The target was an RNA polymerase sigma factor from Bacillales, possibly a single domain of it.

Target sequence: MKVVGNIDIEHLYTLYHKDIYQFSLYFTNSTQDAEDITHDTFMKALKSMNTLHDHSRAKYWLLSIARHTAIDHIRKKKFSRLLPEFFETLKSKEASLDEQVILKEKWEEIQQVLLKVKPHYRSLVILRGINEFNIKETASILGCTELKVRVDFHRAIKQLKKHLSKEEGAVLNYEQERRFNSGD

Starting binder: MERSPDEERLRRLMARHRSSRYWQKQDAQIYARLPSFFLRLLADDGNPEEADVFMRIFKAFQRVARRFRR

Predicted starting complex, target first:
Amino acid sequence: MKVVGNIDIEHLYTLYHKDIYQFSLYFTNSTQDAEDITHDTFMKALKSMNTLHDHSRAKYWLLSIARHTAIDHIRKKKFSRLLPEFFETLKSKEASLDEQVILKEKWEEIQQVLLKVKPHYRSLVILRGINEFNIKETASILGCTELKVRVDFHRAIKQLKKHLSKEEGAVLNYEQERRFNSGD
Amino acid sequence: MERSPDEERLRRLMARHRSSRYWQKQDAQIYARLPSFFLRLLADDGNPEEADVFMRIFKAFQRVARRFRR
């Protein structure tokens, strides 16, 4: 008699598809892959509805499926694409062409740093760092202990900072050398 | 019919979001939040010069994200 009675997959999709897409987009940096992972996540979730025992935890359950789905997608493809359509919307009439170039280059650097972190650590950065899930929630999503989340998040942040410091140094020097009108 | 009614309805619901325009709006909002994470990260290190650079980036993306939402 214990069925997933008053929640169905359509309701889960309506509530959580943006969360699943957002995780997938940060994870892959690809709109097409994020859409595919979102689709596959909900198809897998439909087949596994009998494993969702606590509806209040549905978000974490879905993110767990999404993480595994995203890792499987990476193993089939290499990901390292930027979002050209987003940068076209950055071409606002308020920003100069020089500012648009600098903004685009900085944005690309930020995206690339996240992709350089190993998949397990990337998951921790997205869940714990960007989305600010607490340690208990993150442990539930990753299927590991709270201690492992604490240790590995620290390691993930250290790895991310190491890549960021190298990238930021080079970009900062370029921007300082190319800046005009800064003498005021 | 081999597919359950739940699967058929889910597939129709997901098909409504196959428009690239729908996800382009989501992409802009999602990526605009990324600089704030890096700003918080650098603030913990106590490096004010790096934090100032990311603050400038954060403000630039916040302006774009707000306009895109409107």
């Amino acid at each position: 008699m214990k069925v997933v009675g008053n929640i169905d997959i359509e309701h889960l999709y309506t509530l959580y598809h943006k969360d699943i897409y957002q995780f997938s987009l940060y994870f892959t940096n690809s709109t097409q892959d994020a859409e595919d992972i979102t689709h596959d996540t909900f198809m897998k979730a439909l087949k596994s509805m009998n494993t969702l025992h606590d509806h209040s935890r549905a978000k974490y359950w879905l993110l767990s499926i999404a993480r595994h789905t995203a890792i499987d997608h990476i193993r089939k493809k290499k990901f390292s694409r930027l979002l050209p359509e987003f940068f076209e919307t950055l071409k606002s009439k308020e920003a100069s062409l020089d500012e648009q170039v600098i903004l685009k280059e900085k944005w690309e650097e930020i995206q690339q740093v996240l992709l350089k972190v190993k998949p397990h650590y990337r998951s921790l950065v997205i869940l714990r760092g960007i989305n600010e899930f607490n340690i208990k929630e993150t442990a539930s999503i990753l299927g590991c202990t709270e201690l492992k989340v604490r240790v590995d998040f620290h390691r993930a942040i250290k790895q991310l900072k190491k890549h960021l410091s190298k990238e930021e140094g080079a970009v900062l020097n370029y921007e300082q050398e190319r800046r005009f009108n800064s003498g005021d | 019919m081999e597919r359950s009614p739940d699967e058929e309805r889910l597939r129709r619901l997901m098909a409504r979001h196959r428009s690239s325009r729908y996800w382009q709006k989501q992409d802009a909002q999602i990526y605009a939040r990324l600089p704030s994470f890096f700003l918080r990260l650098l603030a913990d290190d106590g490096n004010p010069e790096e934090a100032d650079v990311f603050m400038r980036i954060f403000k630039a993306f916040q302006r774009v994200a707000r306009r895109f939402r409107r």

All structures and binding effects described here were computed, not measured.

## Design 1: L10F/F37L/R40E

The binder was altered at Leu10, which lay against target Ile9, Tyr13, Phe42 and Leu46; Phe37, against target Val125, Gly129, Ile130 and Leu160; and Arg40, salt-bridged to target Glu132. Its predicted grip loosened. The pose shifted, Phe10 lost Leu46, and Leu37 kept only Gly129. Glu40 lost the bridge, presumably because Glu132 needed an opposite charge.

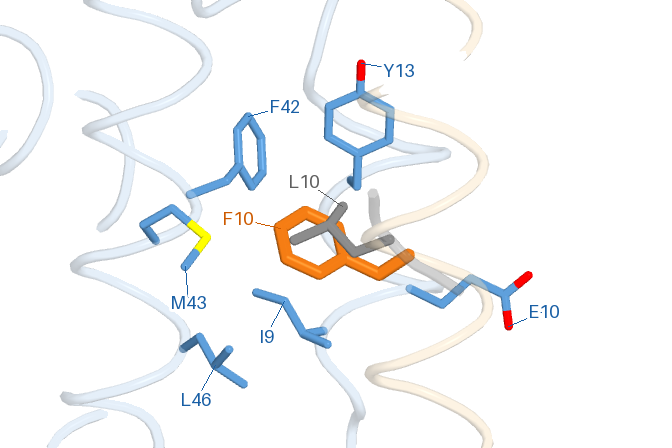
L10F (old side chain gray, new orange) beside target Ile9, Tyr13, Phe42 and Leu46 (blue). Throughout, dashed lines are the polar contacts of just the one model drawn; the text counts only contacts that most of the models share.

## Design 2: E7D/R11K/L34K

Binder Glu7 and Arg11 touched target Met43, while Leu34 nestled among target Tyr26, Trp107, Ile110 and Ile130. With these edits, the binder was predicted to bind far more loosely. The pose moved, Asp7 lost Met43 and Lys34 retained only Ile130. A charge probably suited this hydrophobic patch poorly.

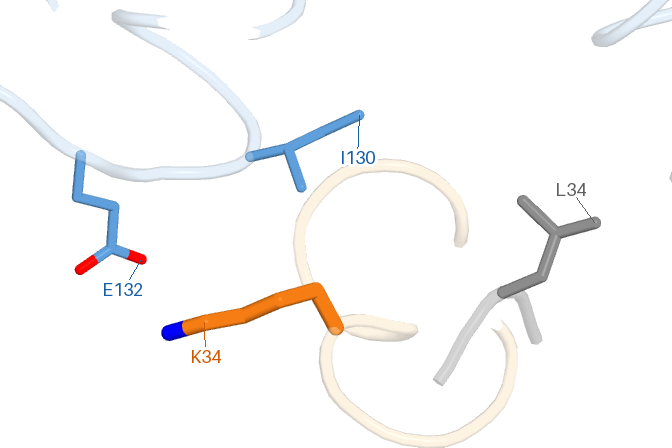
L34K near target Ile130 and Glu132, with the old binder overlaid on the new pose.

## Design 3: M14R/F54Y/V64L

Binder Met14 touched target Tyr13, His39 and Met43, Phe54 touched target Ile110, and Val64 had no lasting partner. In predicted binding, this design was superior and became the running best. Arg14 formed a salt bridge with target Asp36, Tyr54 added target Lys106, and the longer Leu64 reached target Glu85, Phe86 and Thr89. Any of these might have helped.

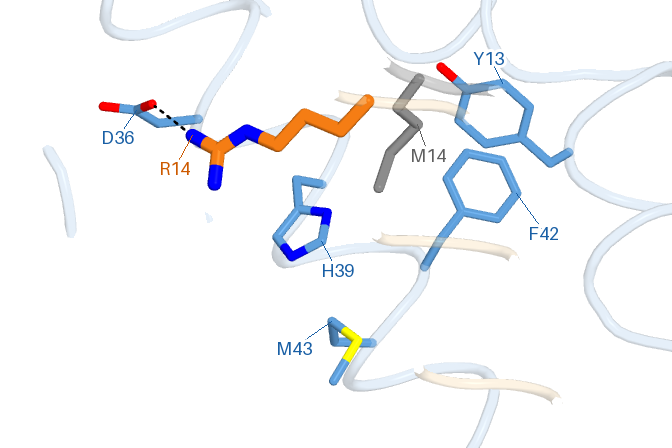
M14R with target Tyr13, Asp36, His39 and Met43.

## Design 4: Y22F/F38Y/Y54H

Binder Tyr22 hydrogen-bonded to target His17, Phe38 sat among target Ile110, Val113, Leu160 and Leu164, and Tyr54 met target Lys106 and Ile110. The edits were a large predicted setback. In a shifted pose, Phe22 lost its contacts and His54 lost Ile110. Tyr38 bonded to target Glu109 but left Val113 and Leu160, perhaps drawn away by its hydroxyl.

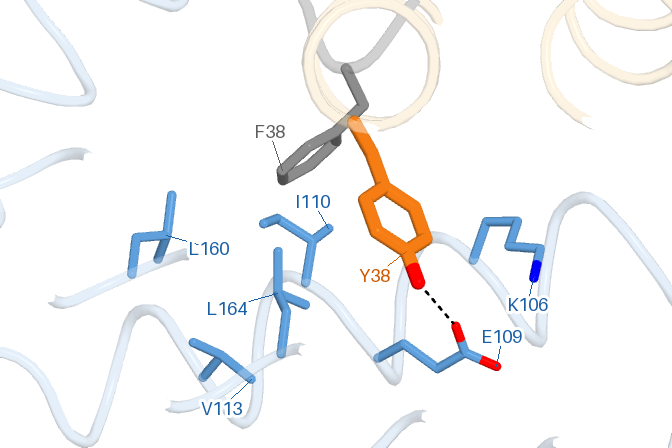
F38Y with target Glu109, Ile110, Val113 and Leu160.

## Design 5: F37Y/R67N

Binder Phe37 occupied the patch around target Val125, and Arg67 only grazed target Thr89 and its neighbors. Against the running best, these edits were predicted to leave a much poorer binder. The pose changed, Asn67 brushed target Lys93, and Tyr37 kept only target Gly129. The nonpolar patch may not have accommodated a hydroxyl.

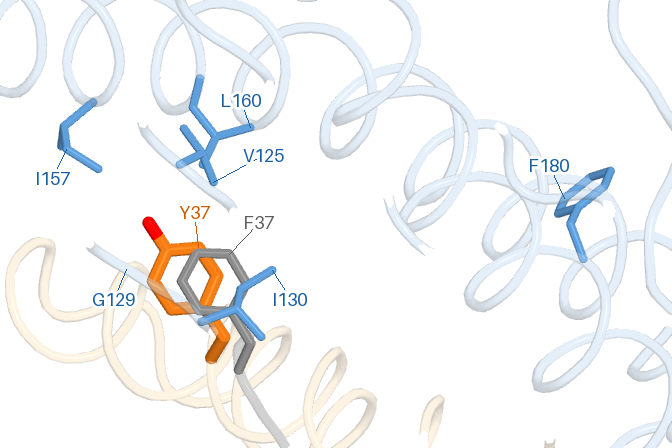
F37Y with target Val125, Gly129, Ile130 and Leu160.

## Design 6: I30R/R40Q

The binder was changed at Ile30, which rested on target Tyr21, Gln22, Leu25 and Tyr26, and at Arg40, which held target Gly129 and Glu132. Its modelled grip weakened. Arg30 bonded to target Asn29 but lost Tyr21 and Gln22, and neutral Gln40 held nothing steadily. The missing salt bridge plausibly contributed.

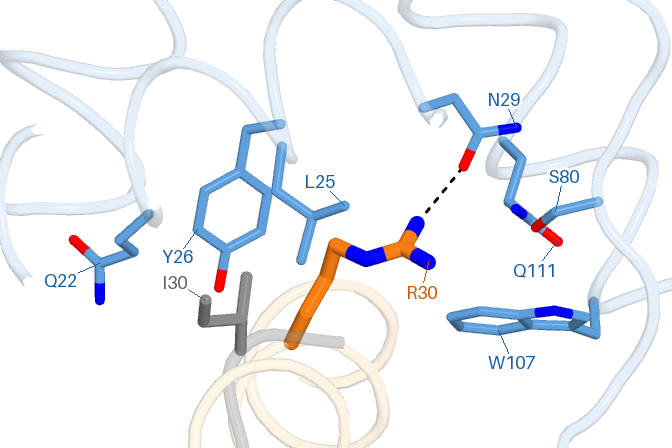
I30R with target Gln22, Leu25, Tyr26 and Asn29.

## Design 7: F38H/D44A/F61N

Binder Phe38 lay in the patch around target Leu160, Phe61 leaned on target Phe86 and Trp107, and Asp44 had no steady partner. Once edited, the binder was expected to bind more loosely. The pose shifted, His38 lost target Val113 and Leu160, and Asn61 made only glancing contact. Polar side chains probably covered these greasy surfaces poorly.

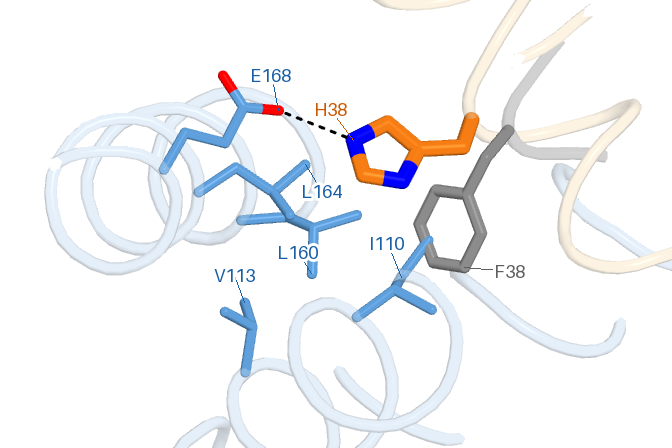
F38H with target Ile110, Val113, Leu160 and Leu164.

## Design 8: L13N/L34W

Binder Leu13 touched target Tyr13, and Leu34 touched target Tyr26 and Trp107. In predicted binding, the edits made the design inferior to the running best. Asn13 bonded to target Glu10, which lost its salt bridge with binder Arg9. Trp34 traded Tyr26 for target Ile110, Leu114 and Ile130. The added contacts did not explain the decline.

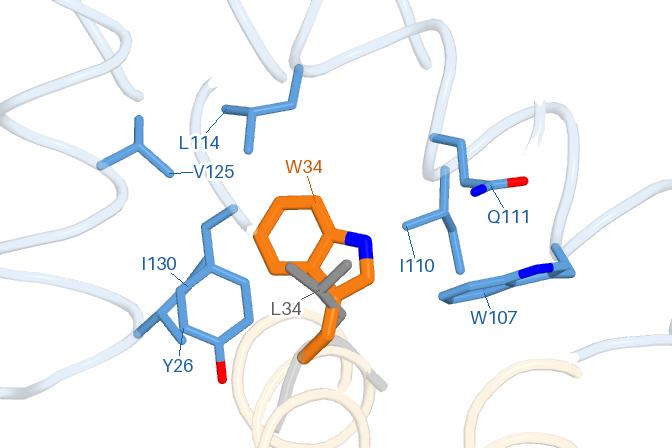
L34W with target Tyr26, Trp107, Ile110 and Leu114.

## Design 9: D6E/L10I

Binder Asp6 touched target Ile9 and Leu46, and Leu10 touched target Ile9, Tyr13, Phe42 and Met43. The pair was predicted to be a wash and was not kept. Glu6 lost Ile9, while Ile10 exchanged Tyr13 for Leu46. Similar size and chemistry presumably preserved the fit.

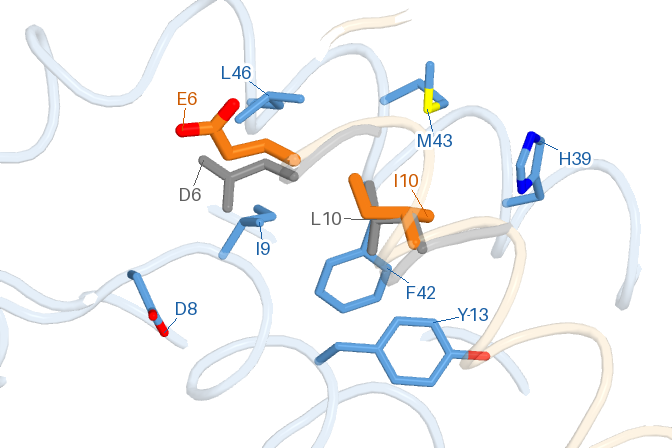
L10I and D6E with target Ile9, Tyr13, Phe42 and Leu46.

## Design 10: I30T/F68Y

Binder Ile30 lay along target Tyr21, Gln22, Leu25 and Tyr26, while Phe68 skimmed target Glu85. These edits were predicted to give a better binder, which became the running best. Thr30 lost only Tyr21, and Tyr68 remained peripheral. Binder Gln26 gained Tyr21 and a hydrogen bond to the backbone of target Lys18, so the smaller threonine perhaps let helix 2 settle.

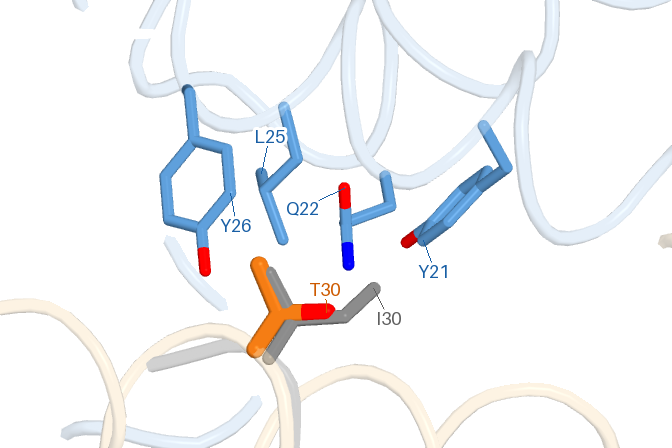
I30T with target Tyr21, Gln22, Leu25 and Tyr26.

## Design 11: H17Q/R33E

The binder was altered at His17, which touched target Tyr13 and His17, and Arg33, which hydrogen-bonded to target Asn131 and the Ile130 backbone. Its predicted grip loosened greatly. Gln17 kept a hydrogen bond to Tyr13 but lost the ring's packing. Glu33, unable to donate side-chain hydrogen bonds, lost Arg33's. Either loss could have mattered.

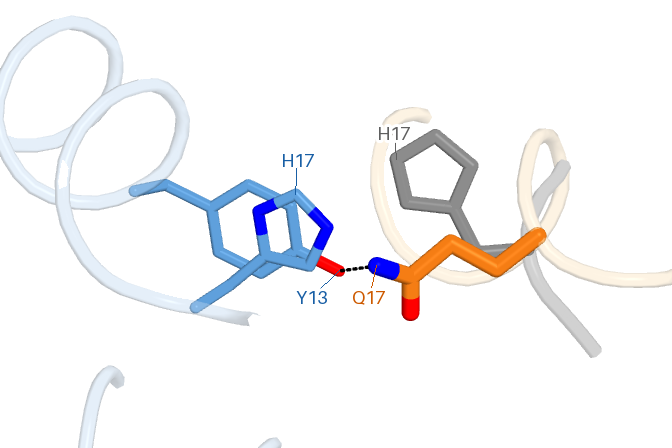
H17Q with target Tyr13 and His17.

## Design 12: W23Q/R56K/R67L

Binder Trp23 spanned target His17, Lys18, Tyr21 and Glu35, Arg56 paired with target Glu99, and Arg67 bonded to target Thr89. This variant was predicted to bind less tightly. Lys56 preserved the salt bridge, but Leu67 lost contact and Gln23 touched only target Thr31. Glutamine probably could not replace the broad indole surface.

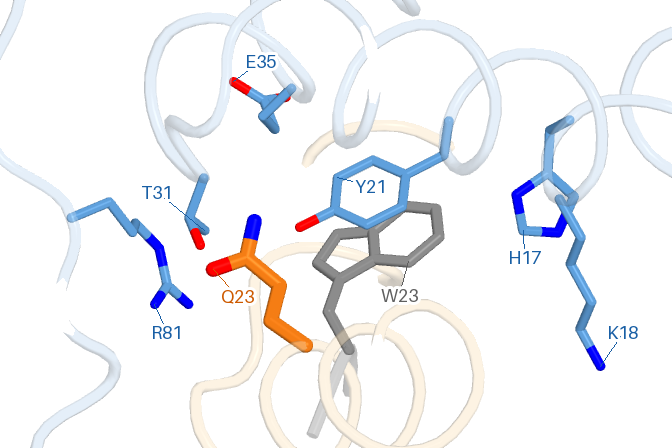
W23Q with target His17, Tyr21, Thr31 and Glu35.

## Design 13: H17Q/D45M

Binder His17 sat against target Tyr13 and His17, whereas Asp45 had no regular partner. The edited binder was computed to be far inferior to the running best. Met45 reached target Lys161 and Leu164, but Gln17 scarcely engaged the target. Together with design 11, this suggested that the histidine ring mattered, though H17Q was never tried alone.

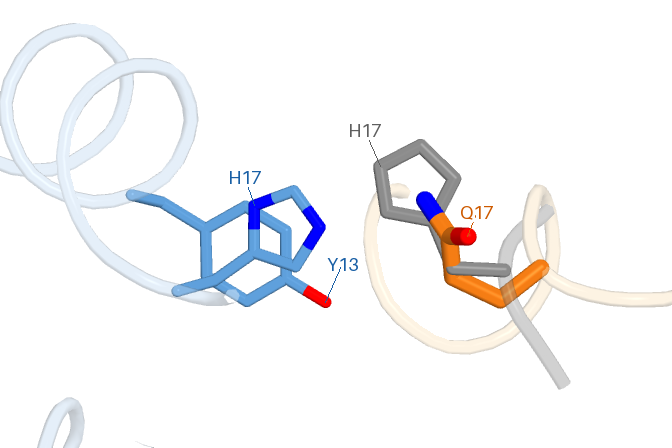
H17Q beside target Tyr13 and His17.

## Design 14: V53I/I57V

In binder helix 3, Val53 touched target Leu103 and Lys106, and Ile57 touched target Phe86, Lys106 and Trp107. The swap was likely a major setback for predicted binding. Ile53 traded Leu103 for target Ile102, and Val57 kept only Lys106. Valine was presumably too short to reach the aromatic rings.

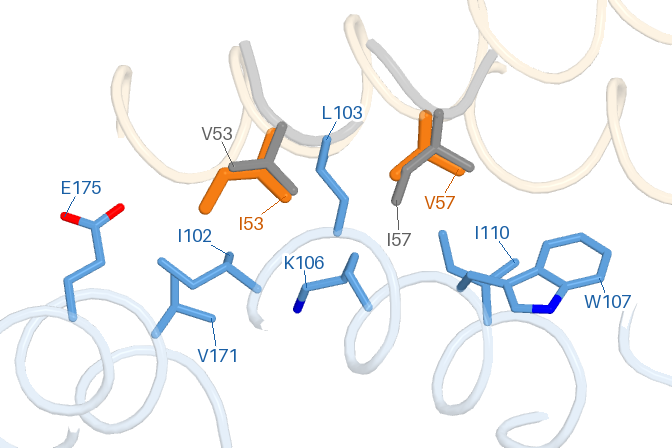
I57V and V53I with target Ile102, Leu103, Lys106 and Trp107.

## Design 15: D6E/D45M/E50K

Binder Asp6 touched target Ile9 and Leu46, Asp45 lacked a steady partner, and Glu50 sat near the like-charged target Glu168. Against the running best, the edits were predicted to leave a poorer binder. Glu6 kept its contacts, Met45 met target Lys161 and Leu164, and Lys50 paired with target Glu109. Lys50 also approached target Lys106, and repulsion possibly offset these gains.

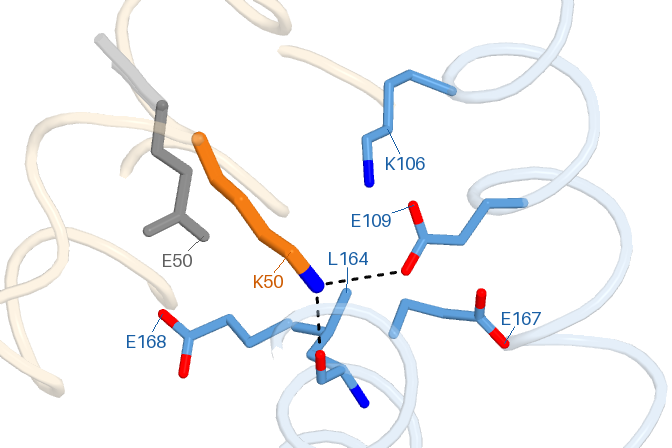
E50K with target Lys106, Glu109 and Glu168.

## Design 16: D6G/Y22F/L64V

The binder was changed at Asp6, beside target Ile9 and Leu46; Tyr22, bonded to target His17; and Leu64, on target Glu85 and Phe86. Its modelled grip slackened greatly. Gly6 hardly made contact, Phe22 touched His17 without the hydrogen bond, and Val64 lost Glu85. Trimming these side chains together probably compounded the losses.

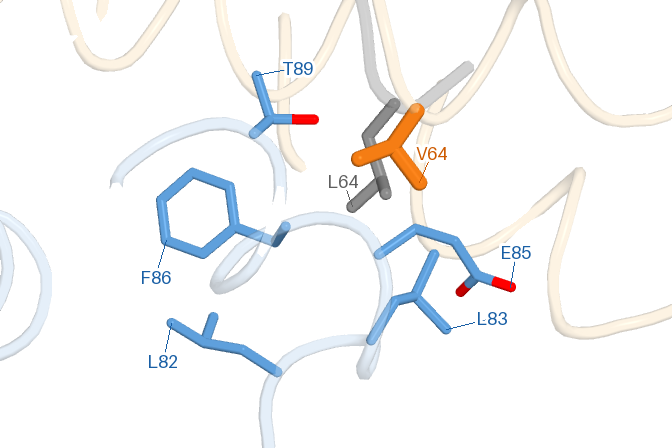
L64V with target Glu85, Phe86 and Thr89.

## Design 17: D6K/F38L

Binder Asp6 adjoined target Ile9 and Leu46, and Phe38 contacted target Ile110, Leu160 and Leu164. With these edits, the binder was predicted to bind much more loosely. Lys6 gained salt bridges to target Asp8 and Glu10, but Leu38 reached only Ile110. The new charge pairs apparently could not compensate for an underfilled hydrophobic patch.

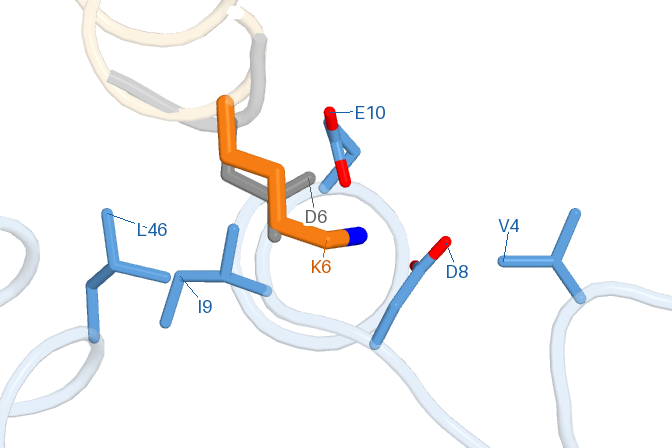
D6K with target Asp8, Ile9, Glu10 and Leu46.

## Design 18: E7D/D27E

Binder Glu7 lay against target Met43 and Leu46, and Asp27 held target Tyr21 and Arg81. In predicted binding, this design fell far below the running best. The shorter Asp7 lost Leu46, while the longer Glu27 kept Arg81 but left Tyr21 for target Leu25, Thr31 and Leu83. With charges unchanged, side-chain length seemed to matter.

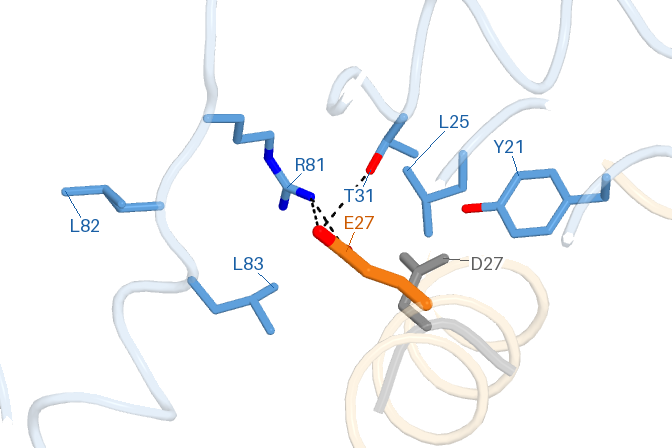
D27E with target Tyr21, Leu25, Thr31 and Arg81.

## The overall best

Design 10 was the overall best, carrying M14R/F54Y/V64L and I30T/F68Y.

Final binder: MERSPDEERLRRLRARHRSSRYWQKQDAQTYARLPSFFLRLLADDGNPEEADVYMRIFKAFQRLARRYRR

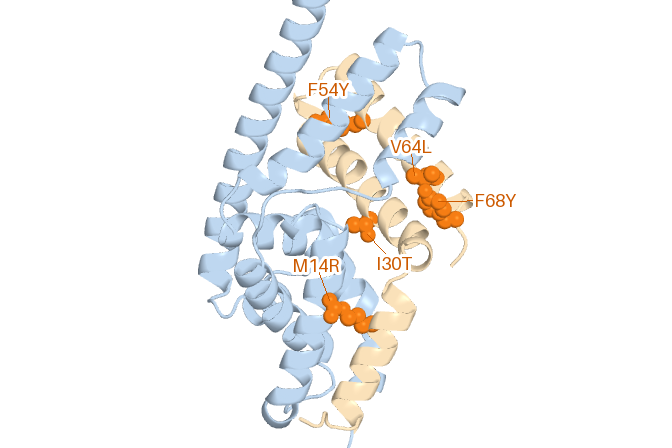
The final complex, with the target pale blue, the binder pale orange and changed side chains as orange spheres.

## What the predictions favored

Edits always came in groups, so preferences at single positions remained inferences.

The predictions favored a hydrophobic center on binder helix 2: Leu34 against target Tyr26 and Trp107, Phe37 against target Val125 and Ile130, and Phe38 against target Ile110, Leu160 and Leu164. They also favored binder Ile57, Phe61 and Leu64 around target Phe86, leucine or isoleucine at binder position 10, and the rings of binder His17, Tyr22 and Trp23 around target His17.

Among polar binder residues, they favored Arg14 for target Asp36, Asp27 for target Tyr21 and Arg81, Arg33 for target Asn131, Arg40 for target Glu132, and a compact Thr30.

The changes to avoid were shrinking or adding polarity to the hydrophobic anchors, removing the charge of Arg33 or Arg40, and altering the length of Glu7 or Asp27. New salt bridges elsewhere did not rescue predicted binding when central packing was lost.